The starting design was a 67-residue helical minibinder that had no well-defined seat on its target, the osmotically inducible protein OsmC from Pseudomonadota. Every pose, contact and outcome described here reflects how a structure prediction saw the interface, and none was measured in a laboratory.

The target sequence was: MEISAHIRNRPNEHEVRLSTAGAGQRLAVAAKASGSGSAVNGGELLMAALATCYCNDLYREAARLGIEITGCEVVATAQFNGVGLGAESVVYSAKVESSASPEQVELLFVETDRLAEIHNTLRAGCPVQRVAWHEPEREQGQSHTSSADGSRPELKR

The starting binder sequence was: SRSLTRTQREQLRQAGRQPDRIEAAIELLPVEKTASPEDKPRIRAIFRAFIRNDRPRARRLLREILA

The two are predicted to dock like this:
Amino acid sequence: MEISAHIRNRPNEHEVRLSTAGAGQRLAVAAKASGSGSAVNGGELLMAALATCYCNDLYREAARLGIEITGCEVVATAQFNGVGLGAESVVYSAKVESSASPEQVELLFVETDRLAEIHNTLRAGCPVQRVAWHEPEREQGQSHTSSADGSRPELKR
Amino acid sequence: SRSLTRTQREQLRQAGRQPDRIEAAIELLPVEKTASPEDKPRIRAIFRAFIRNDRPRARRLLREILA
Repeated sequence: MEISAHIRNRPNEHEVRLSTAGAGQRLAVAAKASGSGSAVNGGELLMAALATCYCNDLYREAARLGIEITGCEVVATAQFNGVGLGAESVVYSAKVESSASPEQVELLFVETDRLAEIHNTLRAGCPVQRVAWHEPEREQGQSHTSSADGSRPELKR
Repeated sequence: SRSLTRTQREQLRQAGRQPDRIEAAIELLPVEKTASPEDKPRIRAIFRAFIRNDRPRARRLLREILA
């Protein structure tokens, strides 16, 4: 299953399109009010990816384990200590709304941590490679035509 | 415990054979759900011991409930 993000940025314009297996959606991210780029930086989006993944995985694993939850909160933080440096001290925590016992909730947290795809991607040190530009594929399920431009996704610190 | 069913006894034995404490705890979820009111607190104590990585305690409690 392929997952992708397509960024288009120009002065006062910032467009984010996300896709899972060709099914697209948009994410609202403002252009930076002054200067270039987006109002939300890459580190913020990385923490949002960790928190989103864990939150969604909590519901997935809760259903599989038969542990009922009716809500969750996830906070992820990291240190970015200089230009061009990777994240350090990445930590996260979560709480759930549930009538399950504290021990069952702890099992849910531990199992979900083990199975969290974005966490495991970072833990493994997944390689990242720059490749030649290719035009993005058309969005599935719509008669829309998506336009691609020549910009590359920007690596944020 | 005289109130455990044959299926519950086998589920408890299977949990005791799991080398991974988390997999052992997962094996206990259906047992706790179906257990009698008398057995539920004992199964929860075994579950707690696995979660806390107290394997000697989990083994002792398993032996006691299966006796």

Each design was made from the best one so far, the incumbent, and compared with it. The first carried I26R/F47Y, which our calculations indicated disfavored complex formation. It put a charge on the binder's second helix and a hydroxyl on its third, but neither version docked reliably enough to reveal a cause.

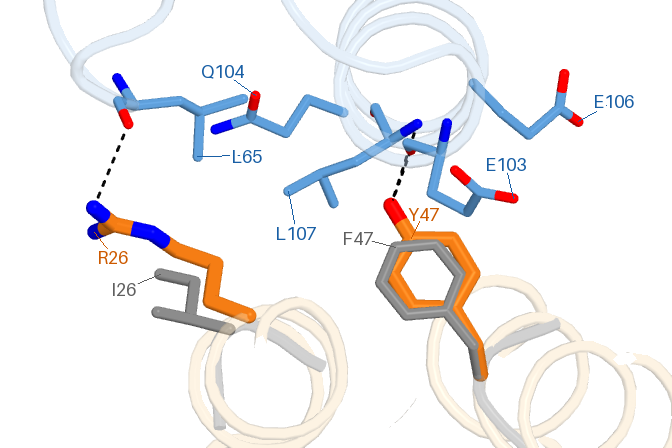
I26R/F47Y near target L65, E103, Q104 and L107, with the old binder laid onto the new pose, old side chains in gray, new ones in orange and target residues in blue. In every panel, a dashed line is a polar contact in that particular model; the discussion ignores those that don't recur across predictions.

The predicted binding call for E23Q/L29V was essentially no change. Removing a charge and shortening a hydrophobic side chain, both in the second helix, left the pose unresolved and the incumbent in place.

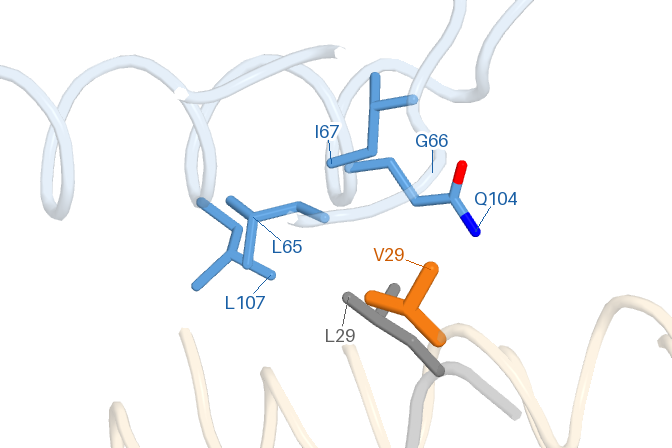
L29V beside target L65, G66, I67, Q104 and L107.

E32D produced looser predicted binding than the incumbent. This second-helix change kept the carboxylate on a shorter tether, and there were no dependable contacts to explain the loss.

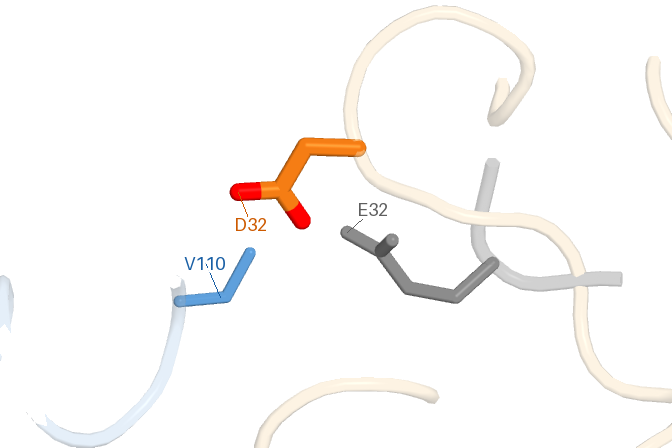
E32D near target V110, with the old binder laid onto the new pose.

Our calculations indicated that L29F disfavored complex formation. An aromatic ring added bulk to the second helix, although with the placement uncertain, crowding was only a possibility.

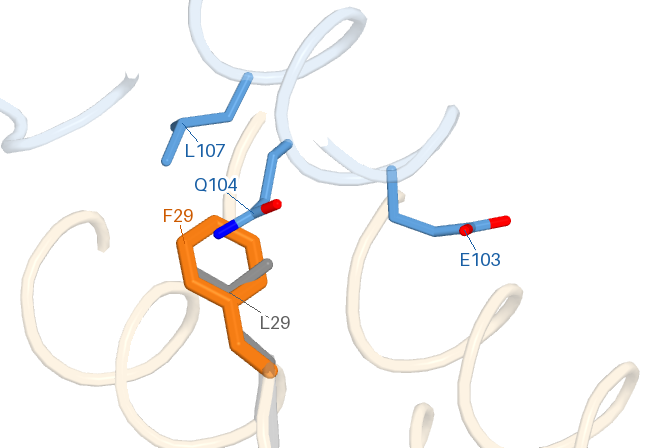
L29F near target E103, Q104 and L107, with the old binder laid onto the new pose.

For A25P, the computed call was about even. Proline usually strains a helix, yet here in the second helix it made little difference to a binder that still lacked a settled pose. It was not retained.

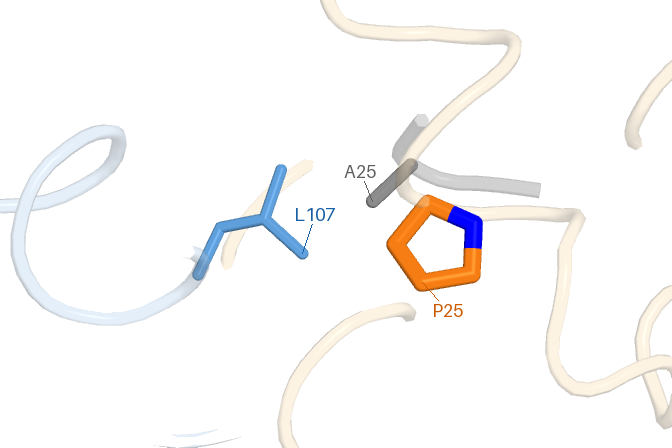
A25P beside target L107.

I22K/A25P/L29A gave looser modelled binding. Alongside the proline, the second helix gave up two large hydrophobic side chains, possibly losing useful nonpolar surface, but no firm pose supported that reading.

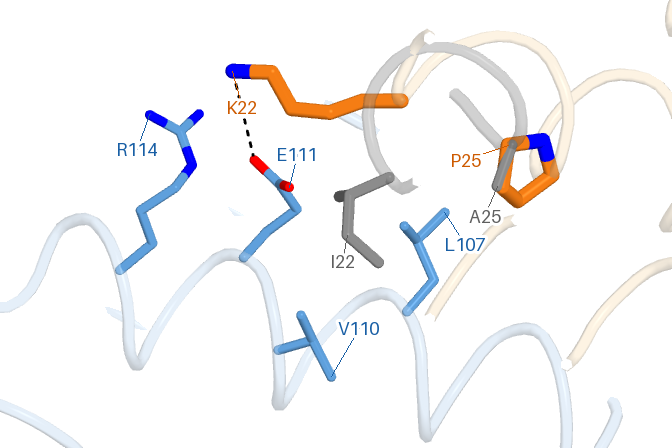
I22K and A25P near target L107, V110, E111 and R114.

I26Y/I51L was calculated to disfavor the complex. It combined a larger aromatic residue in the second helix with a differently branched one in the third. Docking remained uncertain, and the two effects could not be separated.

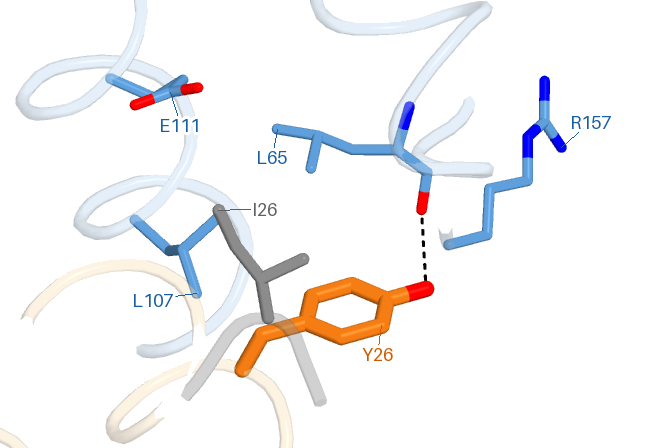
I26Y near target L65, L107, E111 and R157.

The predicted call for E23G/A25E/F47H was a loss. Glycine could have loosened the second helix, while glutamate there and histidine in the third helix made two nonpolar positions polar. No trustworthy pose distinguished these possibilities, and the starting design remained the incumbent.

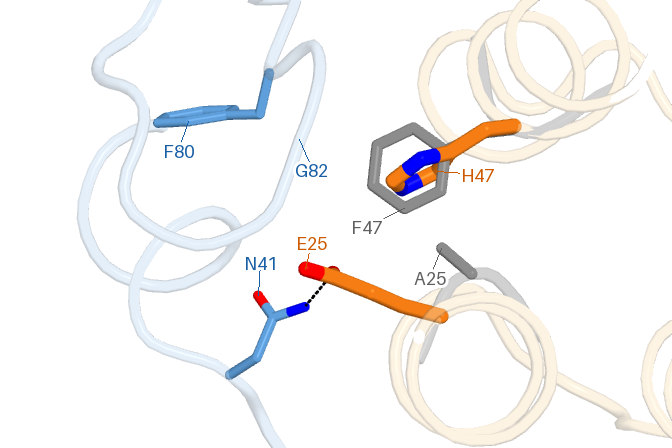
F47H and A25E near target N41, F80 and G82, with the old binder laid onto the new pose.

T7A/Q18D produced tighter predicted binding and became the incumbent. The binder now had a credible pose, with its second helix against target L65, I67, Q104 and L107. Yet neither its A7, in the first helix, nor its D18, in the following loop, touched the target consistently. The benefit may have come indirectly, through the binder's own fold.

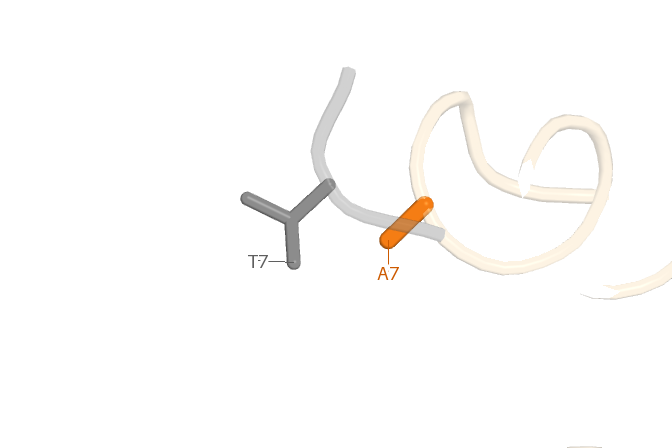
T7A, with no target residue close enough to be drawn.

Our calculations indicated that I26K/E32D/K33Q, all in the second helix, favored complex formation. Binder I26 had rested against target L65 and L107. Lysine preserved those contacts and also lay against target E111, forming a salt bridge, though it came close to the like charge of target R114. A hydrocarbon stem with a charged tip suited this boundary between leucines and an acid.

Binder E32 had hydrogen-bonded to target S101 and Q104 and leaned on the latter. The shorter D32 kept only the bond to Q104, but drew away from the negative charge of target E103. Binder K33 had touched target Q104 and bonded to the backbone of target L65 and G66, and Q33 retained the G66 bond. All three changes were carried forward. The salt bridge was a plausible source of the gain, but no change could be credited alone, and E32D by itself had earlier been unfavorable.

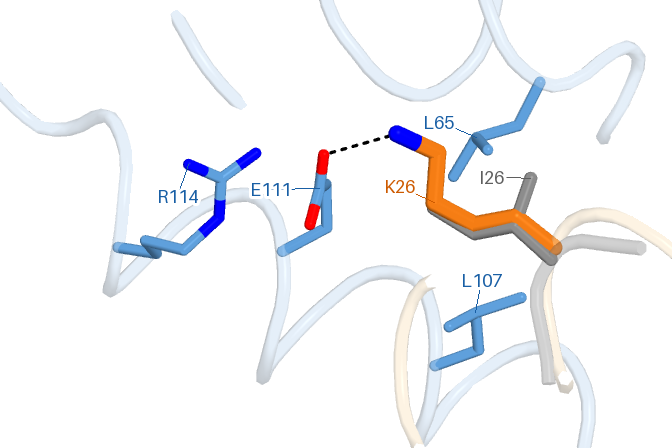
I26K among target L65, L107, E111 and R114.

The computed call for L29V was a large gain, and the change was kept. Binder L29 had touched target L65, I67, Q104 and L107, whereas valine touched only I67. Meanwhile binder D32 gained a hydrogen bond to target S101 and settled against Q104, despite nearing the acidic E103. The smaller side chain probably let the second helix seat more closely. That it had brought no gain alongside E23Q suggested a dependence on the surrounding sequence.

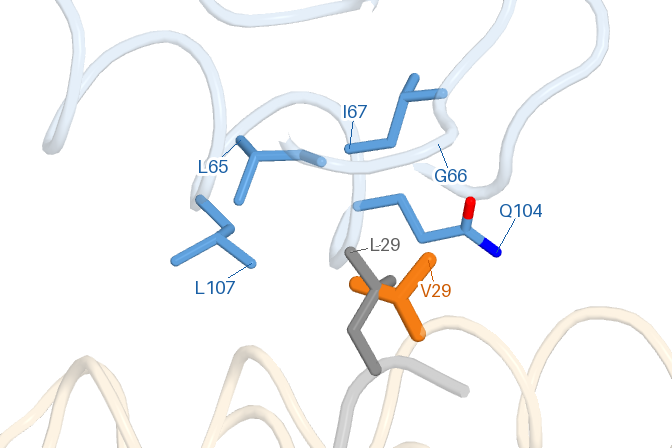
L29V beside target L65, G66, I67, Q104 and L107.

R21P produced roughly equivalent predicted binding and was not adopted. Neither arginine nor proline at this second-helix position made lasting contact with the target, which may explain the tolerance. Binder Q33 lost its packing against target Q104 at little apparent cost.

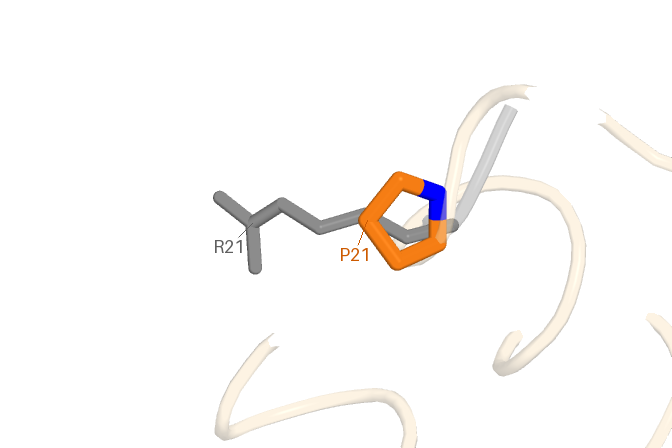
R21P, with no target residue close enough to be drawn.

Our calculations indicated that A25E/F47G strongly disfavored the complex. Binder A25 had only grazed target L107, but binder F47, in the third helix, had lain across target E103, Q104 and L107. The new design could no longer be placed reliably. Losing the ring, weakening a helix with glycine and putting a charge beside a leucine could each have contributed.

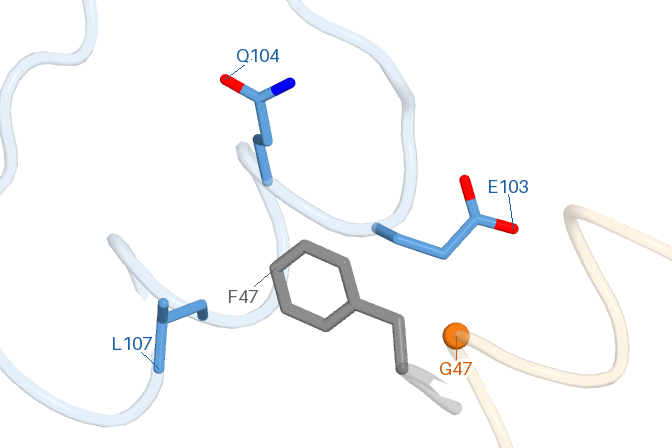
F47G near target E103, Q104 and L107, with the variant laid onto the earlier design's pose.

The predicted call for I51L was a gain, giving a new incumbent. In the third helix, isoleucine had met target E106 and L107. Leucine kept both and reached target E103, while binder V29 picked up contact with target Q104. Moving the branch away from the backbone apparently improved the fit against the leucine and the glutamate stems. The earlier loss with I26Y/I51L may therefore have reflected the tyrosine or the unsettled starting binder.

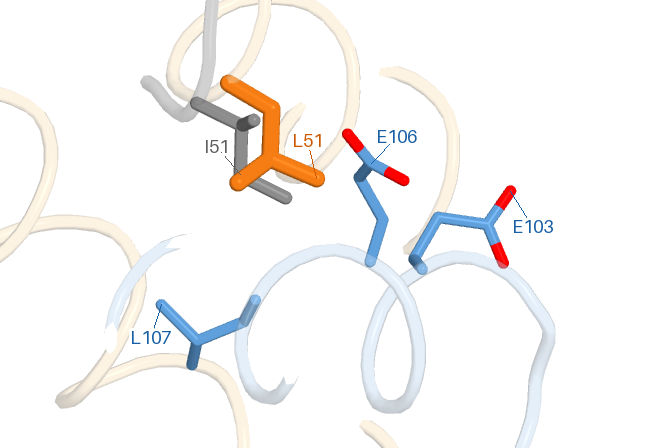
I51L beside target E103, E106 and L107.

V29I/R44N/F47Y produced far looser modelled binding. In the incumbent, V29 had contacted target I67 and Q104, R44 of the third helix had lain along target S101 and E103, and F47 had covered target E103, Q104 and L107. With the first enlarged, the second shortened and the third given a hydroxyl, no dependable pose remained. Added bulk at position 29 fitted the earlier preference for valine, and F47Y had appeared in a losing design before, but none of the three had been tested alone.

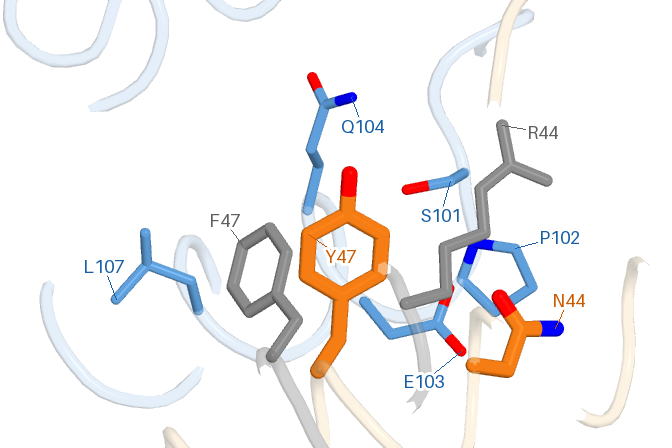
F47Y and R44N near target S101, P102, E103, Q104 and L107, with the variant laid onto the earlier design's pose.

F47I was calculated to disfavor complex formation strongly. Isoleucine kept the contact with target E103 but lost those with target Q104 and L107. Binder Q33 also ceased to pack against target Q104, and binder L51 and D32 drew away from target E103. Hydrophobicity alone seemed insufficient here, and the reach and flat face of the ring probably supported the neighboring contacts too.

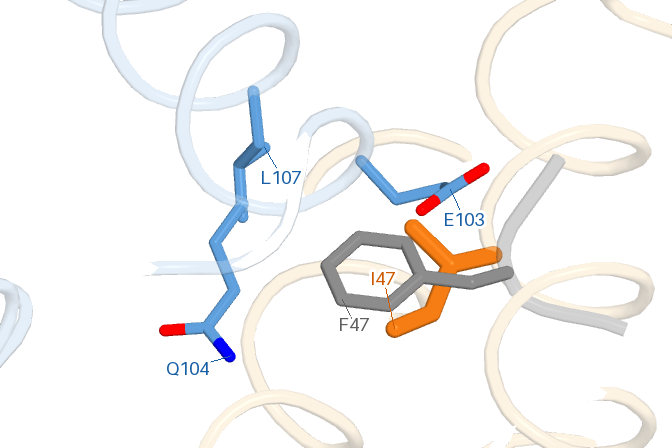
F47I beside target E103, Q104 and L107.

The best design overall carried T7A/Q18D/I26K/L29V/E32D/K33Q/I51L. It had a confidently modelled interface and was predicted to bind far better than the start.

Its sequence was: SRSLTRAQREQLRQAGRDPDRIEAAKELVPVDQTASPEDKPRIRAIFRAFLRNDRPRARRLLREILA

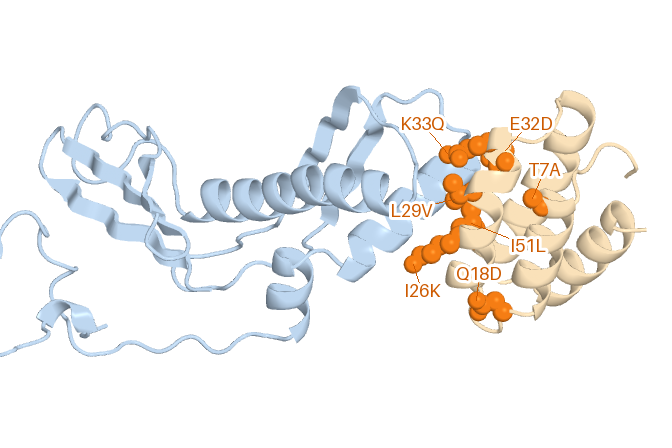
The final complex, with the target in pale blue, the binder in pale orange and side chains that differ from the start as orange spheres.

The predictions favored a binder that laid two helices over the target's nonpolar L65, I67, L107 and V110 and met the polar residues around them. On the binder's third helix, the clearest preferences were for phenylalanine at 47, spanning target E103, Q104 and L107, and leucine at 51. Binder R44 lay against target S101 and E103, and binder R48 formed a salt bridge with that glutamate, though neither was tested alone.

On the second helix, the predictions favored a compact valine at 29. The best design also used isoleucine at 22 against target V110 and E111, lysine at 26 to bridge to target E111, and aspartate at 32 and glutamine at 33, which between them hydrogen-bonded to target S101, Q104 and the G66 backbone. The predictions argued against side chains bulkier than valine at 29 and, above all, against replacing binder F47, since every design that did so fared worse.